The target was a GFA family protein from Betaproteobacteria, possibly a single domain of a longer chain. The binder was an antibody Fv, with its heavy and light chains each numbered sequentially.

Target sequence: MIRGSCLCGQVRYEITGPLRGALNCHCSMCRKAHGAAFRSRASVKASDFRWTQGAELVTFYESSPGNHRGFCRVCGSPLLSRFDFEPSFYGLPLGALDDDPGIKPKRHVFVA

Starting design: VH: QVQLQHSGGGLEQPGGSLRISCAASGFTDDLYLMSWVRQAPGKGLQWVSTIYGDDGKTHYADSVRGRFTVSRDTSKNMVYLQMNSLRVEDTALYYCVKSYEGEAFWGQGTLVTVSS VL: DIQMTQSPATLSVSPGETVTLSCRASQSIDFGFAWYRHKAGQAPMILVSGLDPDYSGAPARFSGSGYGTEFTLTITSLQSEDFAVYYCLQRMSPPRTFGQGTKVEVK

Structure prediction before any mutation:
């Protein structure tokens, strides 16, 4: 079981299954959404994810058609991405994880 | 046991209308993401329409937009495709497809023939 | 709509060979690709999903890779049931779109 949370600690979640597809994405939306040179992320099955606290504090922004980026509206921490046309998976920024996911992103994409 | 069972289909003339349907069983979601895919004779697969999400958003291939309507009845576990203003190029084997947990489940298909 | 372009259109090979099929998206679809095998008279079978790289519902000889706009399907040790048409699909941006297909036929 892997736990994650926002910076202020009011939003929390648990993951009961494996993370997959870890990578570092340099696209402009990932950089702007995270205020960083790239987004470190992995995928998880939606059925393996649950909010444990503060789900009502999460705001979703539709950054492109059908792609929703969730963040804590209190502290701004990016927490996950949801996909209308692939609702069975979430994208997770690795920086929000409180436990070791057992994987590390080695691959970089969209590096100019 | 998961199952997608087709009904409807058949022969129509250009300009006519036809409704095809798909019954889903053995799934635990409320038909959250359902699609119609077709294959015309001698052609590849074409994604025709999708209905998805709790609010039932829909999307259509350009070739059918304005003529076809996808809908669902979650209380009956049914998905429908209403096909109006039919054209000869709509002749195809139509598949009902359910997306669930990263997998895709396909019905057996139903044949729609449009000819004069 | 996102265009998916497959190559080659047709591939003639012998059983037991290893083949690689290619697919290009007209704009980024992230990991939102899948590969299907379609044999005449059967429903298409999903082989590979970019969002579920641990998918195990297809034989292990099928593997896929790619991110963004360039994607591949590799079939090792081609079997008799693998002579079929293969489609790539994007499922990240509506409407979902297939590539035009690659026919793999016996040499």
């Amino acid at each position: 079981m892997i736990r994650g949370s926002c910076l202020c600690g009011q939003v929390r979640y648990e993951i009961t299954g494996p993370l997959r597809g870890a990578l570092n994405c340099h696209c402009s939306m990932c950089r702007k959404a995270h205020g960083a040179a790239f987004r470190s992320r992995a995928s998880v099955k939606a059925s393996d994810f649950r909010w444990t606290q503060g789900a009502e504090l999460v705001t979703f922004y539709e950054s492109s058609p059908g792609n929703h980026r969730g963040f804590c509206r209190v502290c701004g921490s990016p927490l996950l991405s949801r996909f209308d046309f692939e609702p069975s998976f979430y994208g997770l920024p690795l920086g929000a994880l409180d436990d070791d996911p057992g994987i590390k992103p080695k691959r970089h994409v969209f590096v100019a | 046991q998961v199952q997608l069972q087709h009904s409807g289909g058949g022969l129509e003339q250009p300009g006519g209308s036809l409704r095809i349907s798909c019954a889903a069983s053995g799934f635990t979601d409320d038909l959250y993401l359902m699609s119609w895919v077709r294959q015309a004779p001698g052609k590849g697969l074409q994604w025709v329409s999708t209905i998805y999400g709790d609010d039932g958003k829909t999307h259509y291939a350009d070739s059918v937009r304005g003529r076809f309507t996808v809908s669902r009845d979650t209380s009956k576990n049914m998905v429908y495709l209403q096909m109006n203003s039919l054209r000869v190029e709509d002749t195809a084997l139509y598949y009902c497809v359910k997306s669930y947990e990263g997998e895709a489940f396909w019905g057996q298909g139903t044949l729609v023939t449009v000819s004069s | 709509d996102i265009q998916m372009t497959q190559s080659p259109a047709t591939l003639s090979v012998s059983p037991g060979e290893t083949v690689t099929l290619s697919c290009r998206a007209s704009q980024s679809i992230d990991f939102g690709f899948a590969w299907y095998r379609h044999k005449a008279g059967q429903a298409p079978m999903i082989l590979v999903s970019g969002l579920d790289p641990d998918y195990s519902g297809a034989p292990a000889r099928f593997s896929g890779s790619g991110y963004g706009t360039e994607f591949t399907l590799t079939i090792t040790s081609l079997q008799s049931e693998d002579f079929a048409v293969y489609y790539c699909l994007q499922r990240m941006s509506p409407p979902r779109t297939f590539g035009q297909g690659t026919k793999v036929e016996v040499k």

The site centred on the target's stretch from Phe83 to Phe89, largely a loop, where aromatic rings and Pro87 lie among the acidic Asp84 and Glu86. Beside it, the light chain reached the target's Arg20, Leu23, Arg41, Val109 and Phe110. Nothing was measured in a laboratory; all structures and binding outcomes here were computed. Each trial modified the parent, the best design up to that point, and was compared with it.

## Trial 1: heavy L33N and Y52N

Heavy Leu33 in CDR-H1 lay against the target's Phe85 and Pro87, and heavy Tyr52 in CDR-H2 against its Asp84 and Phe85. With asparagine at both positions, predicted binding was reduced. The complex could not be placed reliably, leaving the new contacts unknown. Small polar amides probably covered these nonpolar rings poorly, though neither replacement was tested alone.

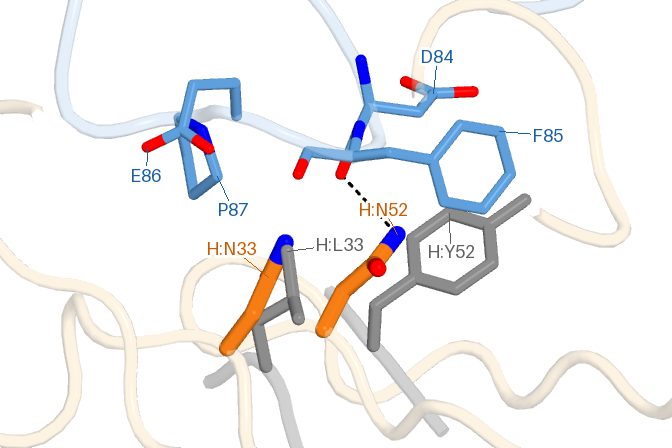
Heavy L33N and Y52N near target Asp84 to Pro87, with old side chains gray, new ones orange and target residues blue. Throughout, dashed lines are the polar contacts of just the one model drawn; the text follows the consensus of the predictions, so the two can differ.

## Trial 2: heavy D30S and light R91Y

Heavy Asp30 had no consistent contact, while light Arg91 in CDR-L3 formed a salt bridge with the target's Glu86. The pair came out ahead in the prediction and was carried forward.

Ser30 also stayed clear of the target, and Tyr91 rested against Glu86. In CDR-H3, heavy Tyr100 and Glu101 engaged the target's Ser88, with Glu101 also reaching Lys45. Heavy Gly102 lost its hydrogen bond to Ser88, and heavy Tyr32 and Leu33 left Pro87 and Phe85, respectively. The gain may have come from this resettling, but it could not be assigned to either replacement.

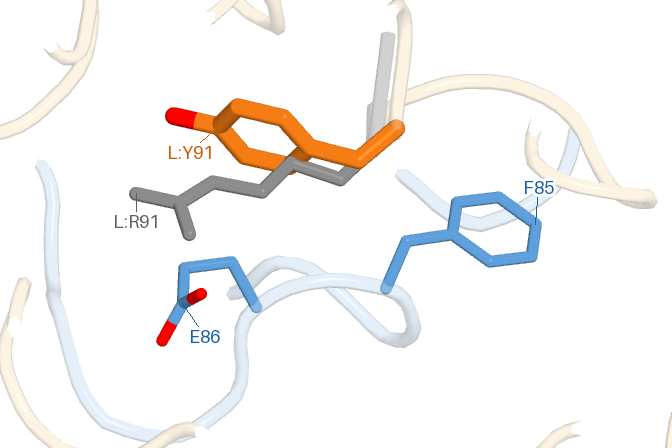
Light R91Y beside target Phe85 and Glu86.

## Trial 3: light L51R and P53H

In CDR-L2, light Leu51 touched the target's Glu86, and light Pro53 its Arg20 and Gly21. This variant was expected to be a weaker binder. Arg51 met the target's Leu23 and made a backbone hydrogen bond with Arg107, but brought its positive charge close to Arg41. His53 held no lasting contact, and light Asp52 moved from Phe89 to Gly21. Repulsion and the lost proline packing were both plausible costs.

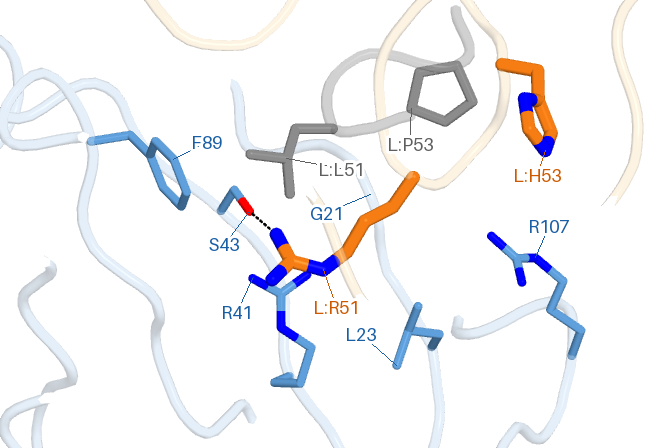
Light L51R and P53H near target Gly21, Leu23, Arg41 and Arg107, with the old binder overlaid on the new pose.

## Trial 4: heavy E101T and G102A

Heavy Glu101 lay against the target's Lys45 and Ser88 and hydrogen-bonded to Ser47 and, through backbone, to Ser88. Heavy Gly102 only grazed Ser88 and Phe89. Together the replacements were expected to hurt. Thr101 made a backbone hydrogen bond with Glu86 and touched Phe89, which Ala102 merely brushed. Threonine probably lacked the reach and charge to hold the Lys45 and Ser47 patch, although alanine may also have constrained the loop.

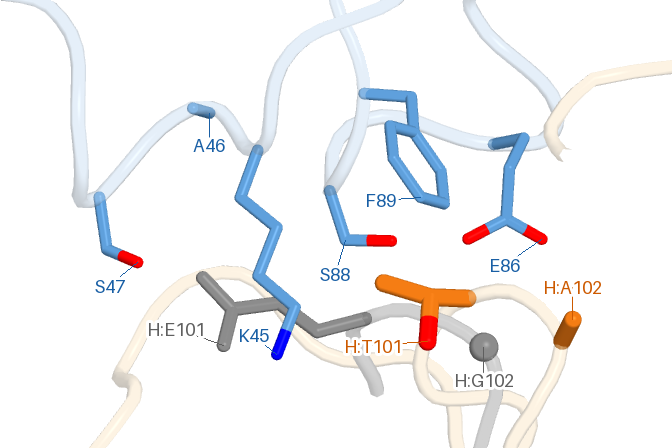
Heavy E101T and G102A among target Lys45, Ser47, Glu86, Ser88 and Phe89.

## Trial 5: heavy L31V and light D30R

Heavy Leu31 in CDR-H1 sat on the target's Pro87, and light Asp30 in CDR-L1 skimmed its Phe110. The design fell behind in the prediction. Val31 still touched Pro87, but heavy Tyr100 lost Ser88. Light Arg30 hydrogen-bonded to the target's Asn67 while approaching its Arg39 and Arg69, so repulsion may have outweighed the new bond.

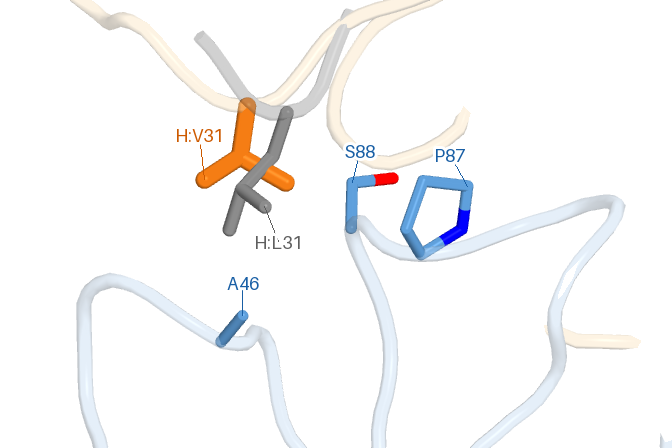
Heavy L31V near target Ala46, Pro87 and Ser88.

## Trial 6: heavy L31S and Y52D

Heavy Leu31 covered the target's Pro87, and heavy Tyr52 its Asp84 and Phe85. Predicted binding dropped when both were replaced. Ser31 remained on Pro87, Asp52 made only glancing contact with Asp84 and Pro87, and heavy Tyr100 again left Ser88. Exchanging a broad ring for a short acid beside the target's own aspartate was a likely part of the cost.

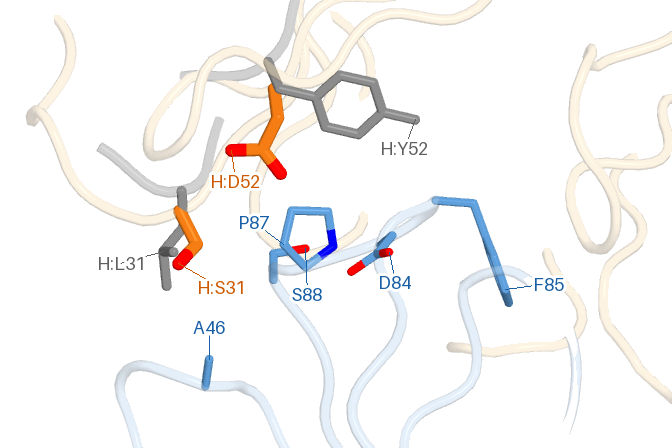
Heavy L31S and Y52D near target Asp84, Phe85, Pro87 and Ser88.

## Trial 7: heavy L31Y

Heavy Leu31, resting on the target's Pro87, was replaced alone by tyrosine. The result was expected to be a weaker binder. Tyr31 spread across the target's Ala46, Pro87 and Ser88, yet heavy Tyr100 came off Ser88. That loss had also accompanied valine and serine, suggesting that leucine had the shape to let CDR-H3 settle alongside it.

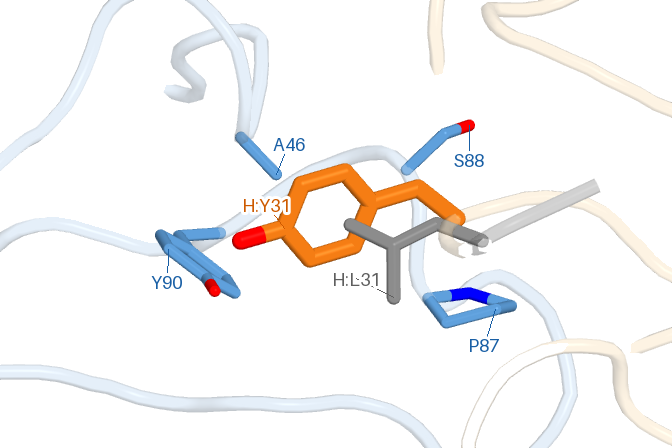
Heavy L31Y against target Ala46, Pro87 and Ser88.

## Trial 8: light S93E

Light Ser93 in CDR-L3 was in marginal contact with the target's Phe85. With glutamate there, predicted binding was essentially unchanged, and the parent was retained. Glu93 found no regular partner, so this position probably lay outside the working interface.

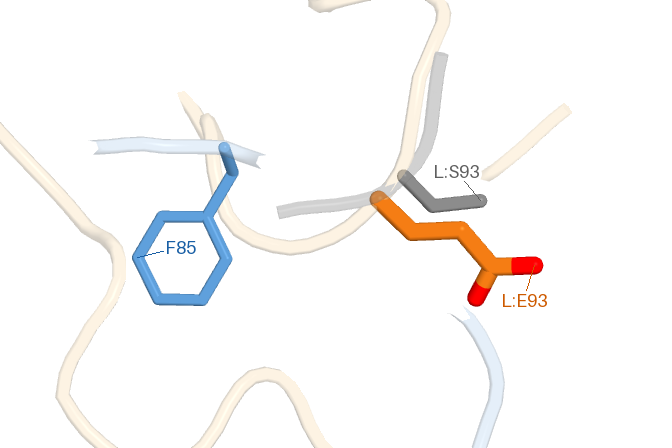
Light S93E near target Phe85.

## Trial 9: light M92R

Light Met92 in CDR-L3 only brushed the target's Asn67 and Phe85. Arginine improved predicted binding, and this design became the parent. Arg92 hydrogen-bonded to the target's Ser64 and the backbone of Pro65 while lying against Phe85. Its long stem and terminal hydrogen-bond donors apparently suited a spot where a ring adjoined polar groups.

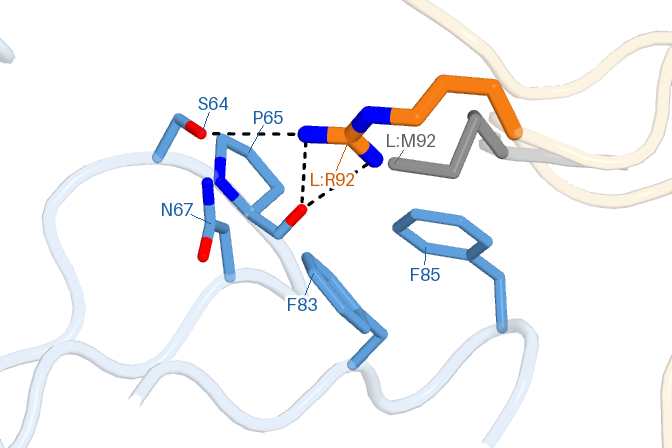
Light M92R among target Ser64, Pro65, Asn67 and Phe85.

## Trial 10: heavy L33D

Heavy Leu33, which leaned on the target's Pro87, became aspartate. This single replacement was expected to hurt severely. Asp33 made no stable contact and the binder shifted, with heavy Leu31 losing Ser88 and heavy Tyr52 losing Asp84. A charge was probably costly to bury beside proline in an already acidic loop, consistent with the earlier result involving asparagine.

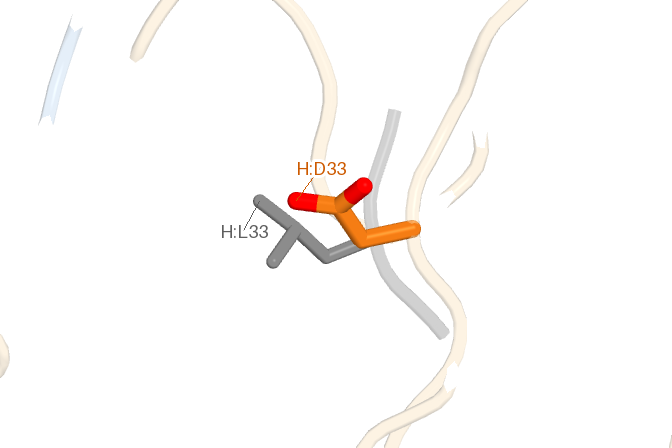
Heavy L33D, with the old binder overlaid on the new pose and no target residue near enough to draw.

## Trial 11: heavy L33I and light L51F

Heavy Leu33 touched the target's Pro87. Light Leu51 now lay against its Phe83 and Glu86, with a backbone hydrogen bond to Ser43. The combination was expected to be a stronger binder and was adopted as the parent.

Ile33 preserved the Pro87 contact, and Phe51 nestled among the target's Phe83, Phe85, Glu86 and Phe89. The Ser43 bond disappeared, as did a salt bridge from light Arg96 to Glu86. Fuller packing in this aromatic cluster was the likeliest explanation, although the two replacements were not separated.

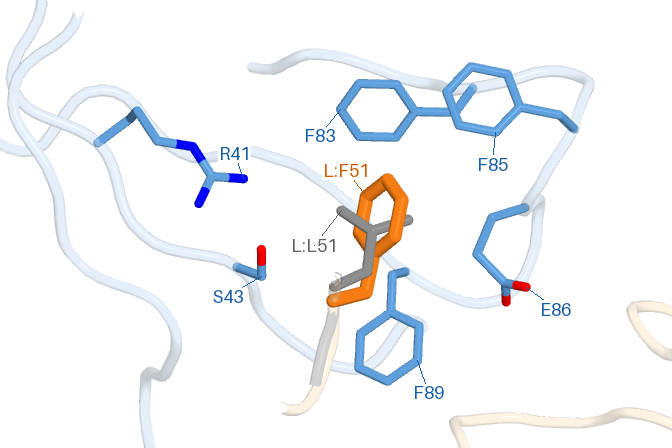
Light L51F among target Phe83, Phe85, Glu86 and Phe89.

## Trial 12: heavy L31Y and light Y91S

Heavy Leu31 contacted the target's Pro87 and Ser88, and light Tyr91 its Phe85 and Glu86. The variant came out behind in the prediction. Tyr31 again reached Ala46, and heavy Tyr100 again lost Ser88. Ser91 scarcely reached Phe85. Removing the ring probably cost packing, but L31Y had already been unfavorable alone, so the serine's share was uncertain.

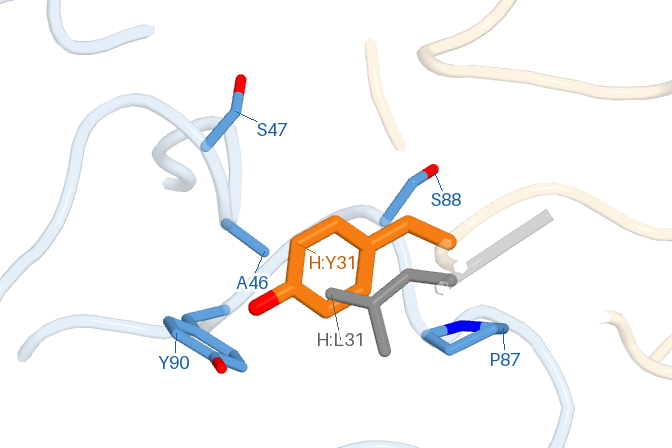
Heavy L31Y near target Ala46, Pro87 and Ser88.

## Trial 13: light F31Y and D52M

Light Phe31 in CDR-L1 lay on the target's Leu23 and Arg41. Light Asp52 touched its Phe89 and formed a salt bridge with Arg20. Predicted binding was reduced. Tyr31 kept only Leu23, while Met52 touched Arg20, Ser43 and Phe89 but could not pair charges. Heavy Glu101 gained a salt bridge to Lys45 but loosened from Ser47 and Ser88. Losing the Arg20 salt bridge and the Arg41 packing may both have mattered.

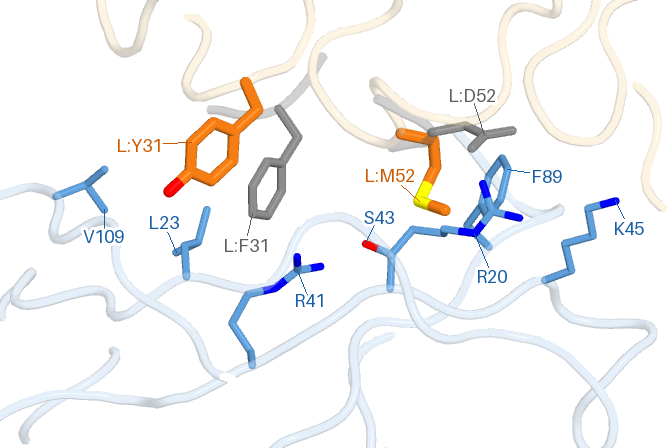
Light D52M and F31Y near target Arg20, Leu23, Arg41 and Phe89.

## Trial 14: light F51Y and R92K

Light Phe51 sat among the target's Phe83, Phe85, Glu86 and Phe89. Light Arg92 bonded to its Ser64 and Pro65 and lay on Phe85. These two conservative replacements were expected to make a far weaker binder. Tyr51 lost Phe85, Lys92 made neither hydrogen bond, and heavy Leu31 came off Pro87. The added hydroxyl may have fitted the cluster poorly, and lysine probably could not reproduce arginine's bonding geometry; their separate effects were unknown.

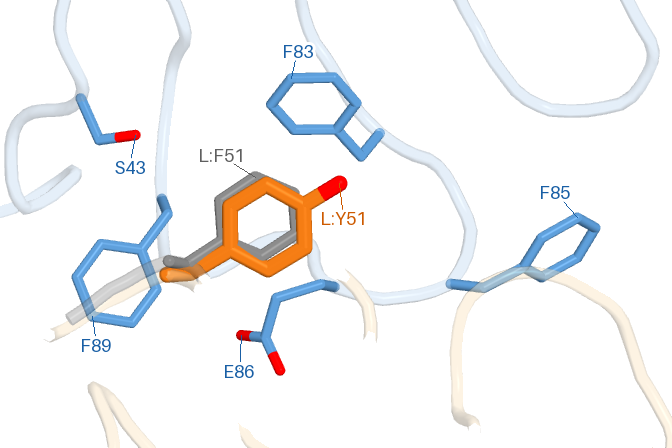
Light F51Y near target Phe83, Phe85, Glu86 and Phe89.

## Trial 15: light S93N

Light Ser93 had no persistent target contact in this parent. Asparagine left predicted binding about the same and was not kept. Like glutamate before it, Asn93 engaged nothing consistently.

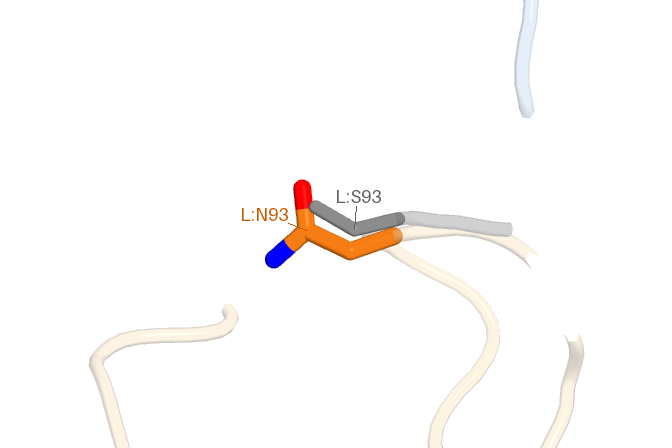
Light S93N, with no target residue near enough to draw.

## What the predictions favored

The best design came from trial 11 and carried heavy D30S and L33I with light L51F, R91Y and M92R. It had a confidently modelled interface and was expected to be a far stronger binder than the start.

Final design: VH: QVQLQHSGGGLEQPGGSLRISCAASGFTDSLYIMSWVRQAPGKGLQWVSTIYGDDGKTHYADSVRGRFTVSRDTSKNMVYLQMNSLRVEDTALYYCVKSYEGEAFWGQGTLVTVSS VL: DIQMTQSPATLSVSPGETVTLSCRASQSIDFGFAWYRHKAGQAPMILVSGFDPDYSGAPARFSGSGYGTEFTLTITSLQSEDFAVYYCLQYRSPPRTFGQGTKVEVK

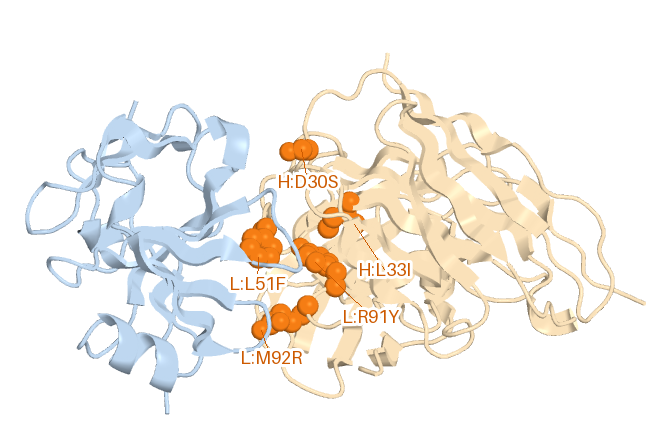
The final complex, with the target pale blue, the binder pale orange and side chains that differ from the start as orange spheres.

The predictions favored nonpolar cover for the target's Phe83 to Phe89 stretch: phenylalanine at light 51, tyrosine at light 91 and heavy 52, leucine at heavy 31, and isoleucine or leucine at heavy 33. Around it they favored well-placed polar groups, with light Arg92 reaching the target's Ser64 and Pro65, heavy Glu101 its Lys45 to Ser47 patch and Ser88, and light Asp52 its Arg20. Light Phe31 and the framework residue Tyr67 covered the target's Leu23 and Phe110 flank, while light 93 appeared indifferent.

The clearest single changes to avoid were aspartate at heavy 33 and tyrosine at heavy 31. Paired replacements also argued against small polar residues at heavy 52, arginines near the target's own arginines, and treating tyrosine and lysine as equivalents of light Phe51 and Arg92.